An antibody Fv against a bacterial acyl carrier protein

The starting design is an antibody Fv that sits against a largely helical face of a bacterial acyl carrier protein. No binding has been measured, and every structure and outcome described here is a computed prediction.

Target: MEQKIINILSEIKEDETLKNSLSSDSKIIDKVGLDSLQMINFILMVEEAFNIEIDYEEFDFDYLESINSFCNFLKAI

Starting design: VH: EVQLVESGGGLVQPGGSLRLSCAASGFTLRGYTIHWVRQAPGKGLEWLGEIWPLFGIIDYADSVKGRFTISADTSKNTAYLQMNSLRAEDTAVYYCARLYFSREMLAFDYWGQGTLVTVSS VL: DIQMTQSPSSLSASVGDRVTITCRASQDISNYLAWYQQKPGKAPKLLIYSASSLESGVPSRFSGSGSGTDFTLTISSLQPEDFATYYCQQVRRLPLTFGQGTKVEIK

Modelled complex:
Amino acid sequence: MEQKIINILSEIKEDETLKNSLSSDSKIIDKVGLDSLQMINFILMVEEAFNIEIDYEEFDFDYLESINSFCNFLKAI
Amino acid sequence: EVQLVESGGGLVQPGGSLRLSCAASGFTLRGYTIHWVRQAPGKGLEWLGEIWPLFGIIDYADSVKGRFTISADTSKNTAYLQMNSLRAEDTAVYYCARLYFSREMLAFDYWGQGTLVTVSS
Amino acid sequence: DIQMTQSPSSLSASVGDRVTITCRASQDISNYLAWYQQKPGKAPKLLIYSASSLESGVPSRFSGSGSGTDFTLTISSLQPEDFATYYCQQVRRLPLTFGQGTKVEIK
């Protein structure tokens, strides 16, 4: 799960170095930084990759604290 | 019914300030990106910036960066555009718009009616 | 930044005419392009999203085509209510940018 999230971030940022620099503890918001269009693409690619539907009204910003936090949120869906 | 309503436009002198509001109804503003777009008289559309309250994302066009501030009050379901150091070239109708997104669609599906800002001596 | 160039800037046409408006992006934007119609004193209205998909409630005489850098909006048989200004917009990257507009006037 974590490696798929890292690969998606690398694709969206068009930065292959993220595959080597990102880890479970990496802070998605602070370290990667996404604008709105990149965040939209991230959400949609995650939903497709894991065949899930994210509820934005119940979403908490803290779920994006780290790659690990986000994976834990996705597993609970 | 989804609706956006801008307010707060008016006449202001150069160097002055004005705050515009974008009141949303029919959807929860927190979960969407709200964009500000202006149109000078007889001119085209210019994107000014955006806010996505859920993720704390705010972006500005270079033309207004440092002078304009976008914010939201999610308890009032309202976005704001604070305009400072206004210039004659800021004279325009100011729109807010919602960006809708899905696997099939990415576009401004709803716009407000616009509010006129006139910057004149 | 991605620049959007529309052509023509204005045109005159009669009811029943076929109208074609083009939009060129300075970079590949895939299908991340929308078309809007704006009548005087009104906000823009979405016509086409994803380059070729027709928004709900928009008449089938409107169609969009293209991908990459070159896009076309076509009105197959112009109606009195279609006299307006048309804008393309890329939604691929920030800053979001619009074409300069195409004014369609009565001949």
């Amino acid at each position: 799960m974590e490696q798929k999230i890292i690969n998606i971030l690398s694709e969206i940022k068009e930065d292959e170095t993220l595959k080597n620099s990102l880890s479970s503890d990496s802070k998605i918001i602070d370290k990667v930084g996404l604008d709105s269009l990149q965040m939209i693409n991230f959400i949609l690619m995650v939903e497709e990759a894991f065949n899930i539907e994210i509820d934005y009204e119940e979403f908490d910003f803290d779920y994006l604290e780290s790659i690990n936090s986000f994976c834990n949120f996705l597993k609970a869906i | 019914e989804v609706q956006l309503v801008e307010s707060g436009g008016g006449l202001v002198q150069p160097g002055g300030s004005l705050r515009l509001s974008c009141a949303a109804s029919g959807f929860t503003l927190r979960g969407y990106t709200i964009h500000w777009v202006r149109q000078a008289p007889g001119k085209g559309l210019e994107w000014l910036g955006e806010i996505w309250p859920l993720f704390g994302i705010i972006d500005y066009a270079d033309s207004v960066k440092g002078r304009f501030t976008i914010s939201a009050d999610t308890s009032k379901n309202t976005a704001y555009l604070q305009m400072n150091s206004l210039r004659a070239e800021d004279t325009a109708v100011y729109y807010c718009a919602r960006l809708y997104f899905s696997r099939e669609m990415l576009a401004f599906d709803y716009w407000g009616q616009g509010t006129l800002v006139t910057v004149s001596s | 930044d991605i620049q959007m160039t529309q052509s023509p800037s204005s045109l005159s046409a009669s009811v029943g005419d076929r109208v074609t408006i083009t939009c060129r992006a300075s970079q590949d934007i895939s299908n991340y392009l929308a078309w809007y119609q704006q009548k005087p004193g009104k906000a823009p209205k979405l016509l086409i999203y994803s380059a070729s998909s027709l928004e709900s409630g928009v008449p089938s005489r409107f169609s969009g085509s293209g991908s990459g850098t070159d896009f076309t909006l076509t009105i197959s048989s112009l109606q009195p209510e279609d006299f307006a200004t048309y804008y393309c917009q890329q939604v691929r990257r920030l800053p979001l940018t619009f074409g300069q507009g195409t004014k369609v006037e009565i001949k």

Heavy and light chain residues carry the prefixes H: and L:, and target residues carry none. Numbering is sequential along each chain and follows no antibody scheme.

CDR-H2 supplies much of the contact. H:Trp52, H:Leu54, H:Phe55 and H:Ile57 cover a mostly nonpolar surface that includes Met39, Ile40, Tyr56, Phe59 and Leu64. Alongside them, H:Phe101 rests on Ile40, Leu44 and Tyr56, and L:Leu94 on Asp35 and Leu37. Hydrogen bonds join H:Glu50 to Ser36 and H:Arg30 to the Phe59 backbone, while salt bridges pair H:Arg103 with Glu48 and L:Arg93 with Glu14. Each variant is made from, and compared with, the best design so far, called the parent.

H:Gly31Ile, in CDR-H1, is computed to favor binding relative to the starting design. Glycine makes no lasting contact, whereas isoleucine lies against the helical residues Tyr56 and Glu57. The gain probably comes from covering an aromatic ring and the aliphatic stem of a glutamate. This variant becomes the parent.

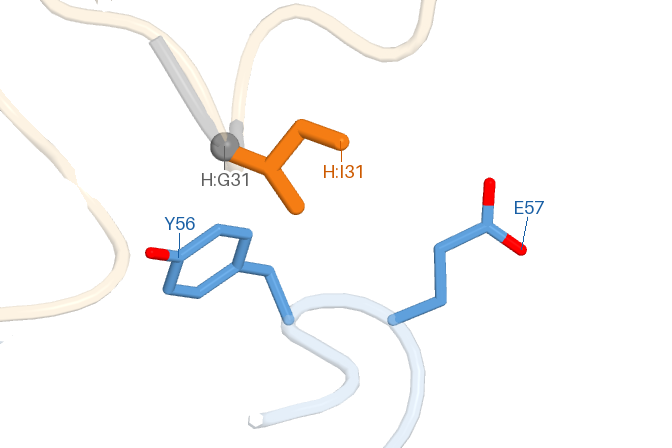
H:Gly31Ile beside Tyr56 and Glu57, with the old side chain in gray, the new one in orange and target residues in blue. Throughout, dashed lines are the polar contacts of just the one model drawn; the description keeps to bonds found in a majority of the models.

L:Leu94Asn, in CDR-L3, leaves the Fv a weaker predicted binder. Leucine packs against Asp35 and Leu37, but asparagine only grazes them, and its polar amide is presumably a poor partner for Leu37. A new hydrogen bond from H:Arg30 to the Glu57 backbone does not make up the loss, and the parent stands.

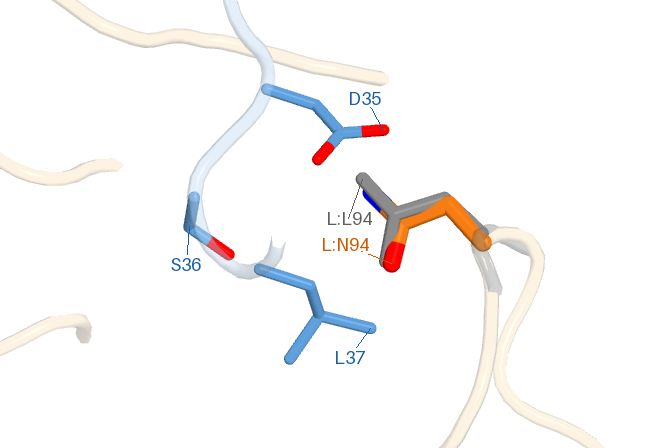
L:Leu94Asn with Asp35, Ser36 and Leu37.

H:Phe55Tyr with H:Phe101Asn appears to impair binding in the model. The tyrosine exchanges Ile43 for Tyr56, while the asparagine keeps Ile40 but loses Tyr56. H:Ile31 also loses its contacts. Both substitutions bring polar groups to a nonpolar surface, either may be responsible, and neither is kept.

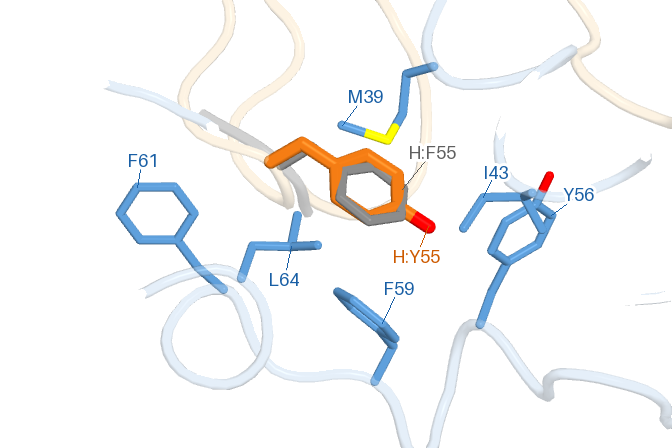
H:Phe55Tyr with Met39, Ile43, Tyr56, Phe59, Phe61 and Leu64.

For H:Leu54Phe with H:Phe55Leu, the computed effect on binding is negative. H:Phe54 retains Phe59 but not Tyr56. H:Leu55 gains Phe61 at the expense of Ile43 and Phe59, and H:Ile57 comes away from Met39. The swap preserves the loop's composition, which suggests that shape matters here as well as hydrophobicity. The parent is unchanged.

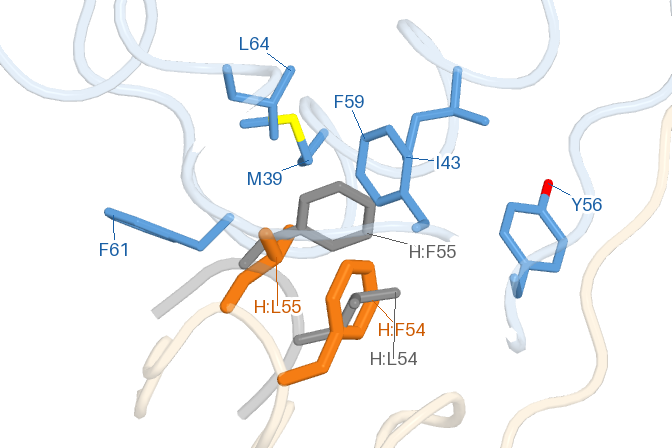
H:Leu54Phe and H:Phe55Leu with Met39, Ile43, Tyr56, Phe59, Phe61 and Leu64.

H:Arg30Trp yields a binder expected to be weaker than the parent. Arginine donates a hydrogen bond to the backbone of Phe59, in a target loop, whereas tryptophan finds no stable contact. A long, flexible donor probably reaches this backbone more easily than a rigid ring does, and arginine stays.

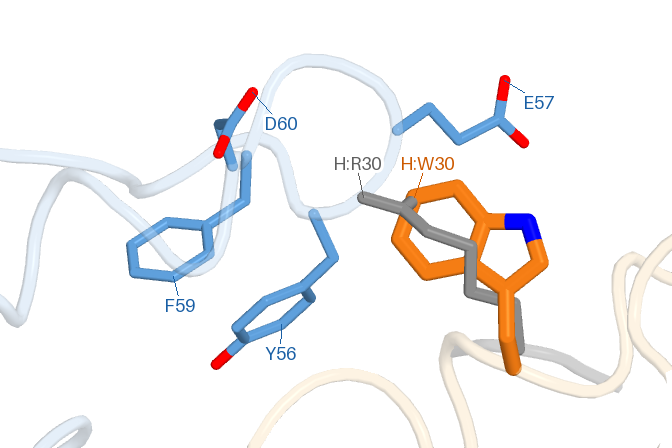
H:Arg30Trp near Tyr56, Glu57, Phe59 and Asp60.

The combination of H:Thr33Pro, H:Phe108Leu and L:Arg92Tyr is predicted to improve binding. Proline packs against Ser36, which threonine only brushes. H:Glu50 also closes on this serine as H:Ile57 leaves it, and H:Arg30 bonds to the Glu57 backbone. Position H:108 has no persistent target contact before or after, and L:92 remains at the fringe of Leu37. A snugger fit around Ser36 is plausible, but credit cannot be divided. All three pass into the new parent.

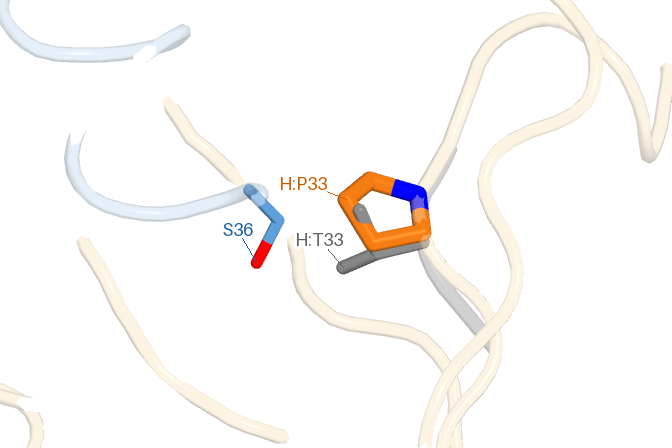
H:Thr33Pro beside Ser36.

Pairing H:Gly56Arg with H:Arg103Gly has a positive computed effect on binding. The new arginine lies against Phe61, which glycine scarcely reaches, and H:Phe55 adds contact with Tyr56. In the parent, H:Arg103 already lacks its original salt bridge and merely skims Leu44, Glu47, Glu48 and Ile52, so glycine gives up little. Either the added packing or the removal of a loosely held side chain could help, and both substitutions are carried forward.

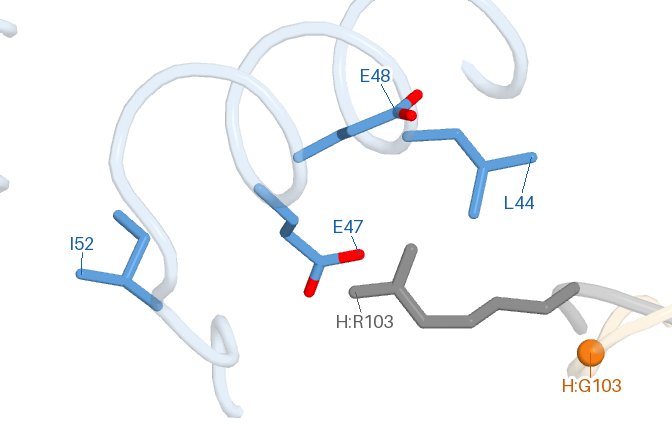
H:Arg103Gly near Leu44, Glu47, Glu48 and Ile52.

L:Arg93Pro with L:Leu96Ile makes the Fv a weaker binder by prediction. The salt bridge to Glu14 disappears, and position L:96 loses its faint contact with Leu37, although L:Tyr92 now packs there. The cost could lie in the lost charge, in proline's constraint on CDR-L3 or in the isoleucine. The pair is discarded.

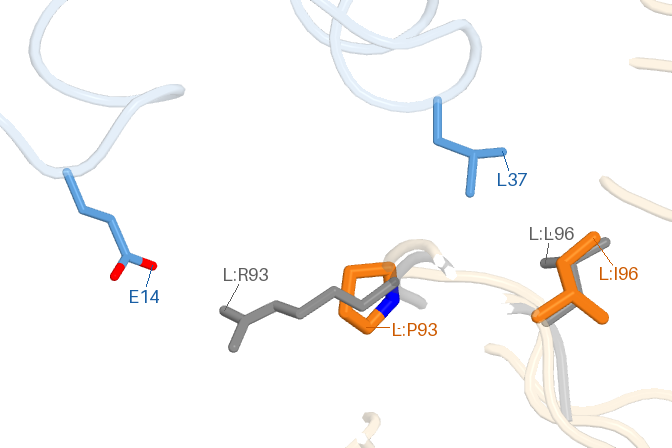
L:Arg93Pro and L:Leu96Ile with Glu14 and Leu37.

L:Arg93Lys appears to have little or no effect on modelled binding. Lysine keeps the positive charge but forms no salt bridge with Glu14 and only brushes Leu37. The bridge therefore seems dispensable, at least while the charge remains, and is unlikely to explain the preceding result by itself. The parent keeps arginine.

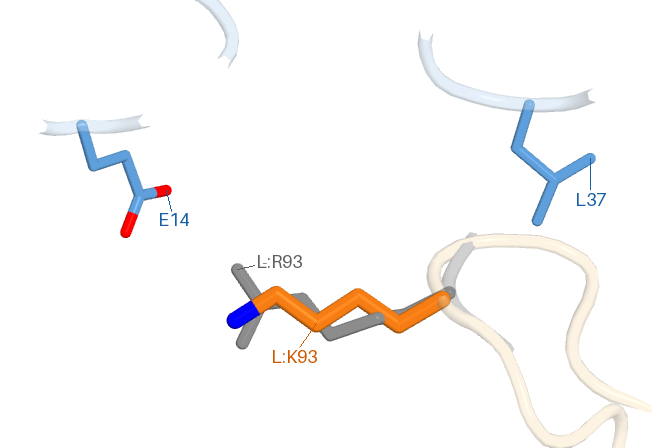
L:Arg93Lys with Glu14 and Leu37.

Together, H:Phe101Glu, H:Leu106Met and L:Leu94Trp are computed to be strongly unfavorable for binding. Glutamate loses Tyr56 and places a charge against Ile40, on an already acidic target. Methionine adds Ile40 to its Leu37 contact, and tryptophan touches the same residues as leucine. The charge is a reasonable suspect, though crowding by tryptophan cannot be excluded. None is retained.

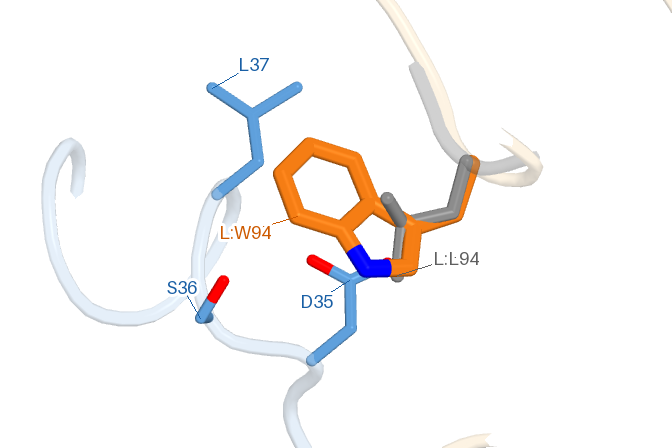
L:Leu94Trp with Asp35, Ser36 and Leu37.

H:Ile31Phe with H:Asp59Phe leaves a binder predicted to be weaker. H:Phe31 meets Tyr56 and Glu57 as isoleucine does, and H:Phe59 packs on Leu34 and Asp35, going beyond the aspartate's marginal contacts. However, H:Arg30 loses its bond to the Glu57 backbone, perhaps through added bulk next door. The contacts explain the result only in part, and the parent stands.

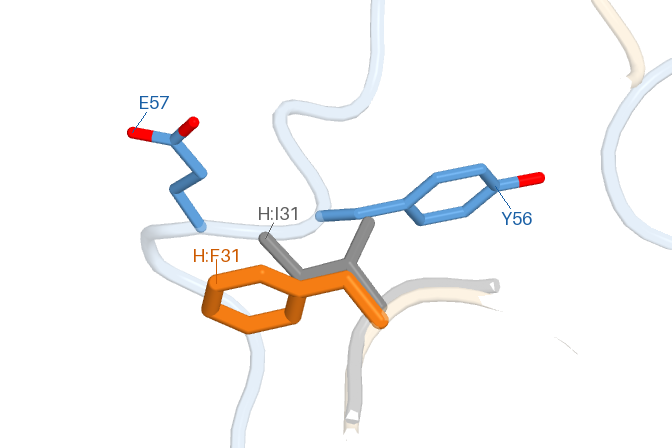
H:Ile31Phe beside Tyr56 and Glu57.

H:Phe55Tyr on its own appears to weaken modelled binding. The ring still meets Met39, Phe59 and Leu64, but both it and H:Leu54 lose Tyr56, and the H:Arg30 backbone bond breaks. Since the only addition is a hydroxyl, this nonpolar site seems unable to accommodate it without disturbing the neighbors. Phenylalanine stays.

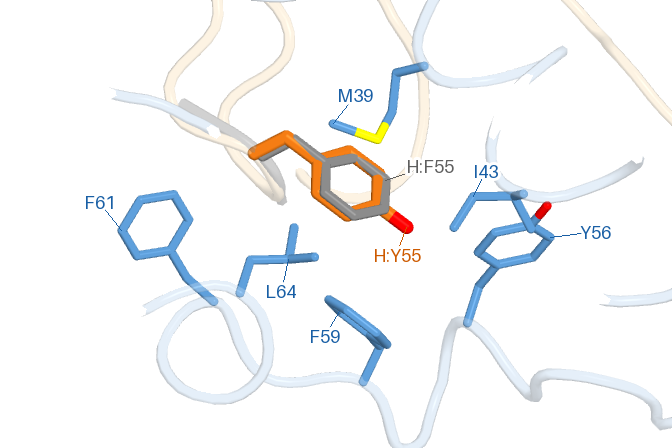
H:Phe55Tyr with Met39, Ile43, Tyr56, Phe59, Phe61 and Leu64.

For H:Pro33Ala, H:Leu54Tyr and H:Phe55Val together, the computed effect on binding is sharply negative. H:Tyr54 hydrogen bonds to Asp60 and the Phe61 backbone, and valine touches Ile29, Met39 and Phe61. Yet this pair abandons Tyr56, Phe59 and Leu64, alanine loosens the contact with Ser36, and H:Arg30 loses its bond. The new hydrogen bonds apparently cannot replace the original packing, and the variant is dropped.

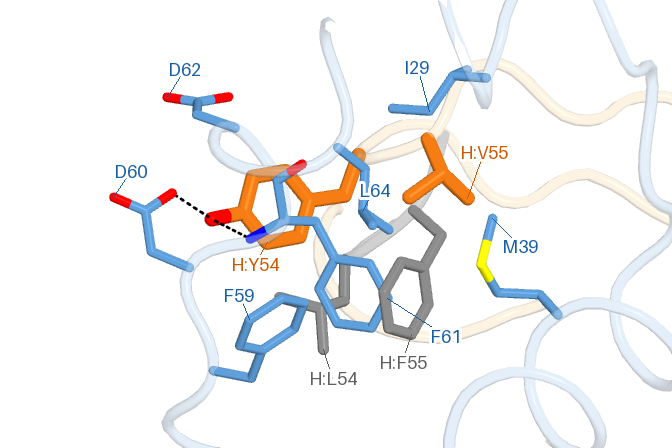
H:Leu54Tyr and H:Phe55Val with Ile29, Met39, Phe59, Asp60, Phe61 and Leu64.

H:His35Lys, H:Phe55Leu and L:Arg93Gly make the Fv a much weaker predicted binder. Lysine gains a hydrogen bond to Ser36, but leucine loses Tyr56 and Leu64, glycine forfeits the Glu14 bridge, and the H:Arg30 bond goes again. Reduced packing at H:55 and a charge close to the interface center may both contribute. The parent is retained.

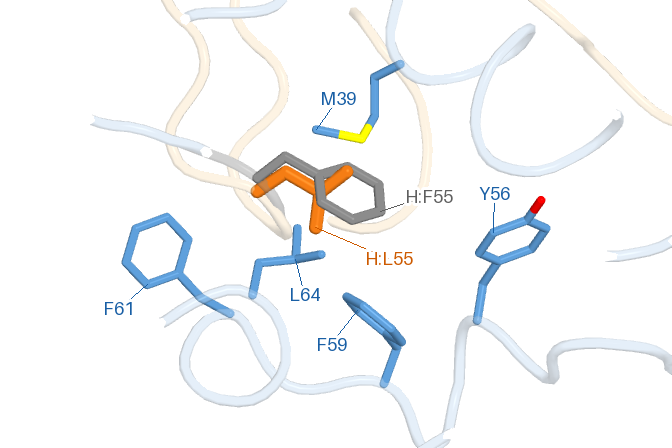
H:Phe55Leu with Met39, Tyr56, Phe59, Phe61 and Leu64.

H:Leu54Ala, H:Leu99Lys and L:Leu94Ser are predicted to impair binding severely. In the parent, H:Leu54 covers Tyr56 and Phe59, L:Leu94 covers Asp35 and Leu37, and H:Leu99 lightly touches Ser36, Leu37 and Ile40. The variant cannot be placed reliably on the target, so its contacts are unknown. Losing so much nonpolar surface at once is a likely cause, and the substitutions are rejected.

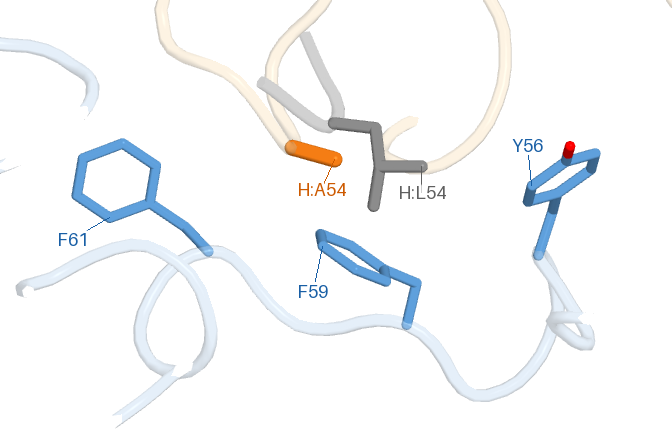
H:Leu54Ala near Tyr56, Phe59 and Phe61.

The best design overall carries H:Gly31Ile, H:Thr33Pro, H:Gly56Arg, H:Arg103Gly, H:Phe108Leu and L:Arg92Tyr. It is predicted to bind far better than the starting design, with a confidently modelled interface.

Final design: VH: EVQLVESGGGLVQPGGSLRLSCAASGFTLRIYPIHWVRQAPGKGLEWLGEIWPLFRIIDYADSVKGRFTISADTSKNTAYLQMNSLRAEDTAVYYCARLYFSGEMLALDYWGQGTLVTVSS VL: DIQMTQSPSSLSASVGDRVTITCRASQDISNYLAWYQQKPGKAPKLLIYSASSLESGVPSRFSGSGSGTDFTLTISSLQPEDFATYYCQQVYRLPLTFGQGTKVEIK

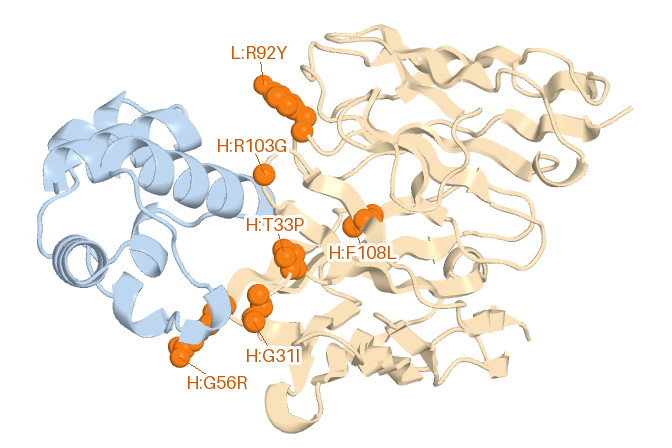
The whole final complex, with the target in pale blue, the binder in pale orange and side chains that differ from the start as orange spheres.

For this target, the predictions favor closely fitted nonpolar side chains over the surface formed by Leu37, Met39, Ile40, Tyr56, Phe59 and Leu64. Single substitutions support isoleucine at H:31, phenylalanine at H:55 and leucine at L:94, along with arginine at H:30 to reach the target backbone. H:Leu54 and H:Phe101 also look worth keeping, though they are changed only in combinations, and H:Pro33 and H:Arg56 likewise enter only with other substitutions. H:Trp52 and H:Glu50 engage the Ser36 helix but are never varied. At L:93, arginine and lysine serve about equally well.

The predictions disfavor polar or charged groups on the nonpolar surface, even a single hydroxyl at H:55, as well as smaller side chains at that position and bulky replacements that coincide with loss of the H:Arg30 bond. Variants that gain hydrogen bonds while giving up this packing fare worse than their parents.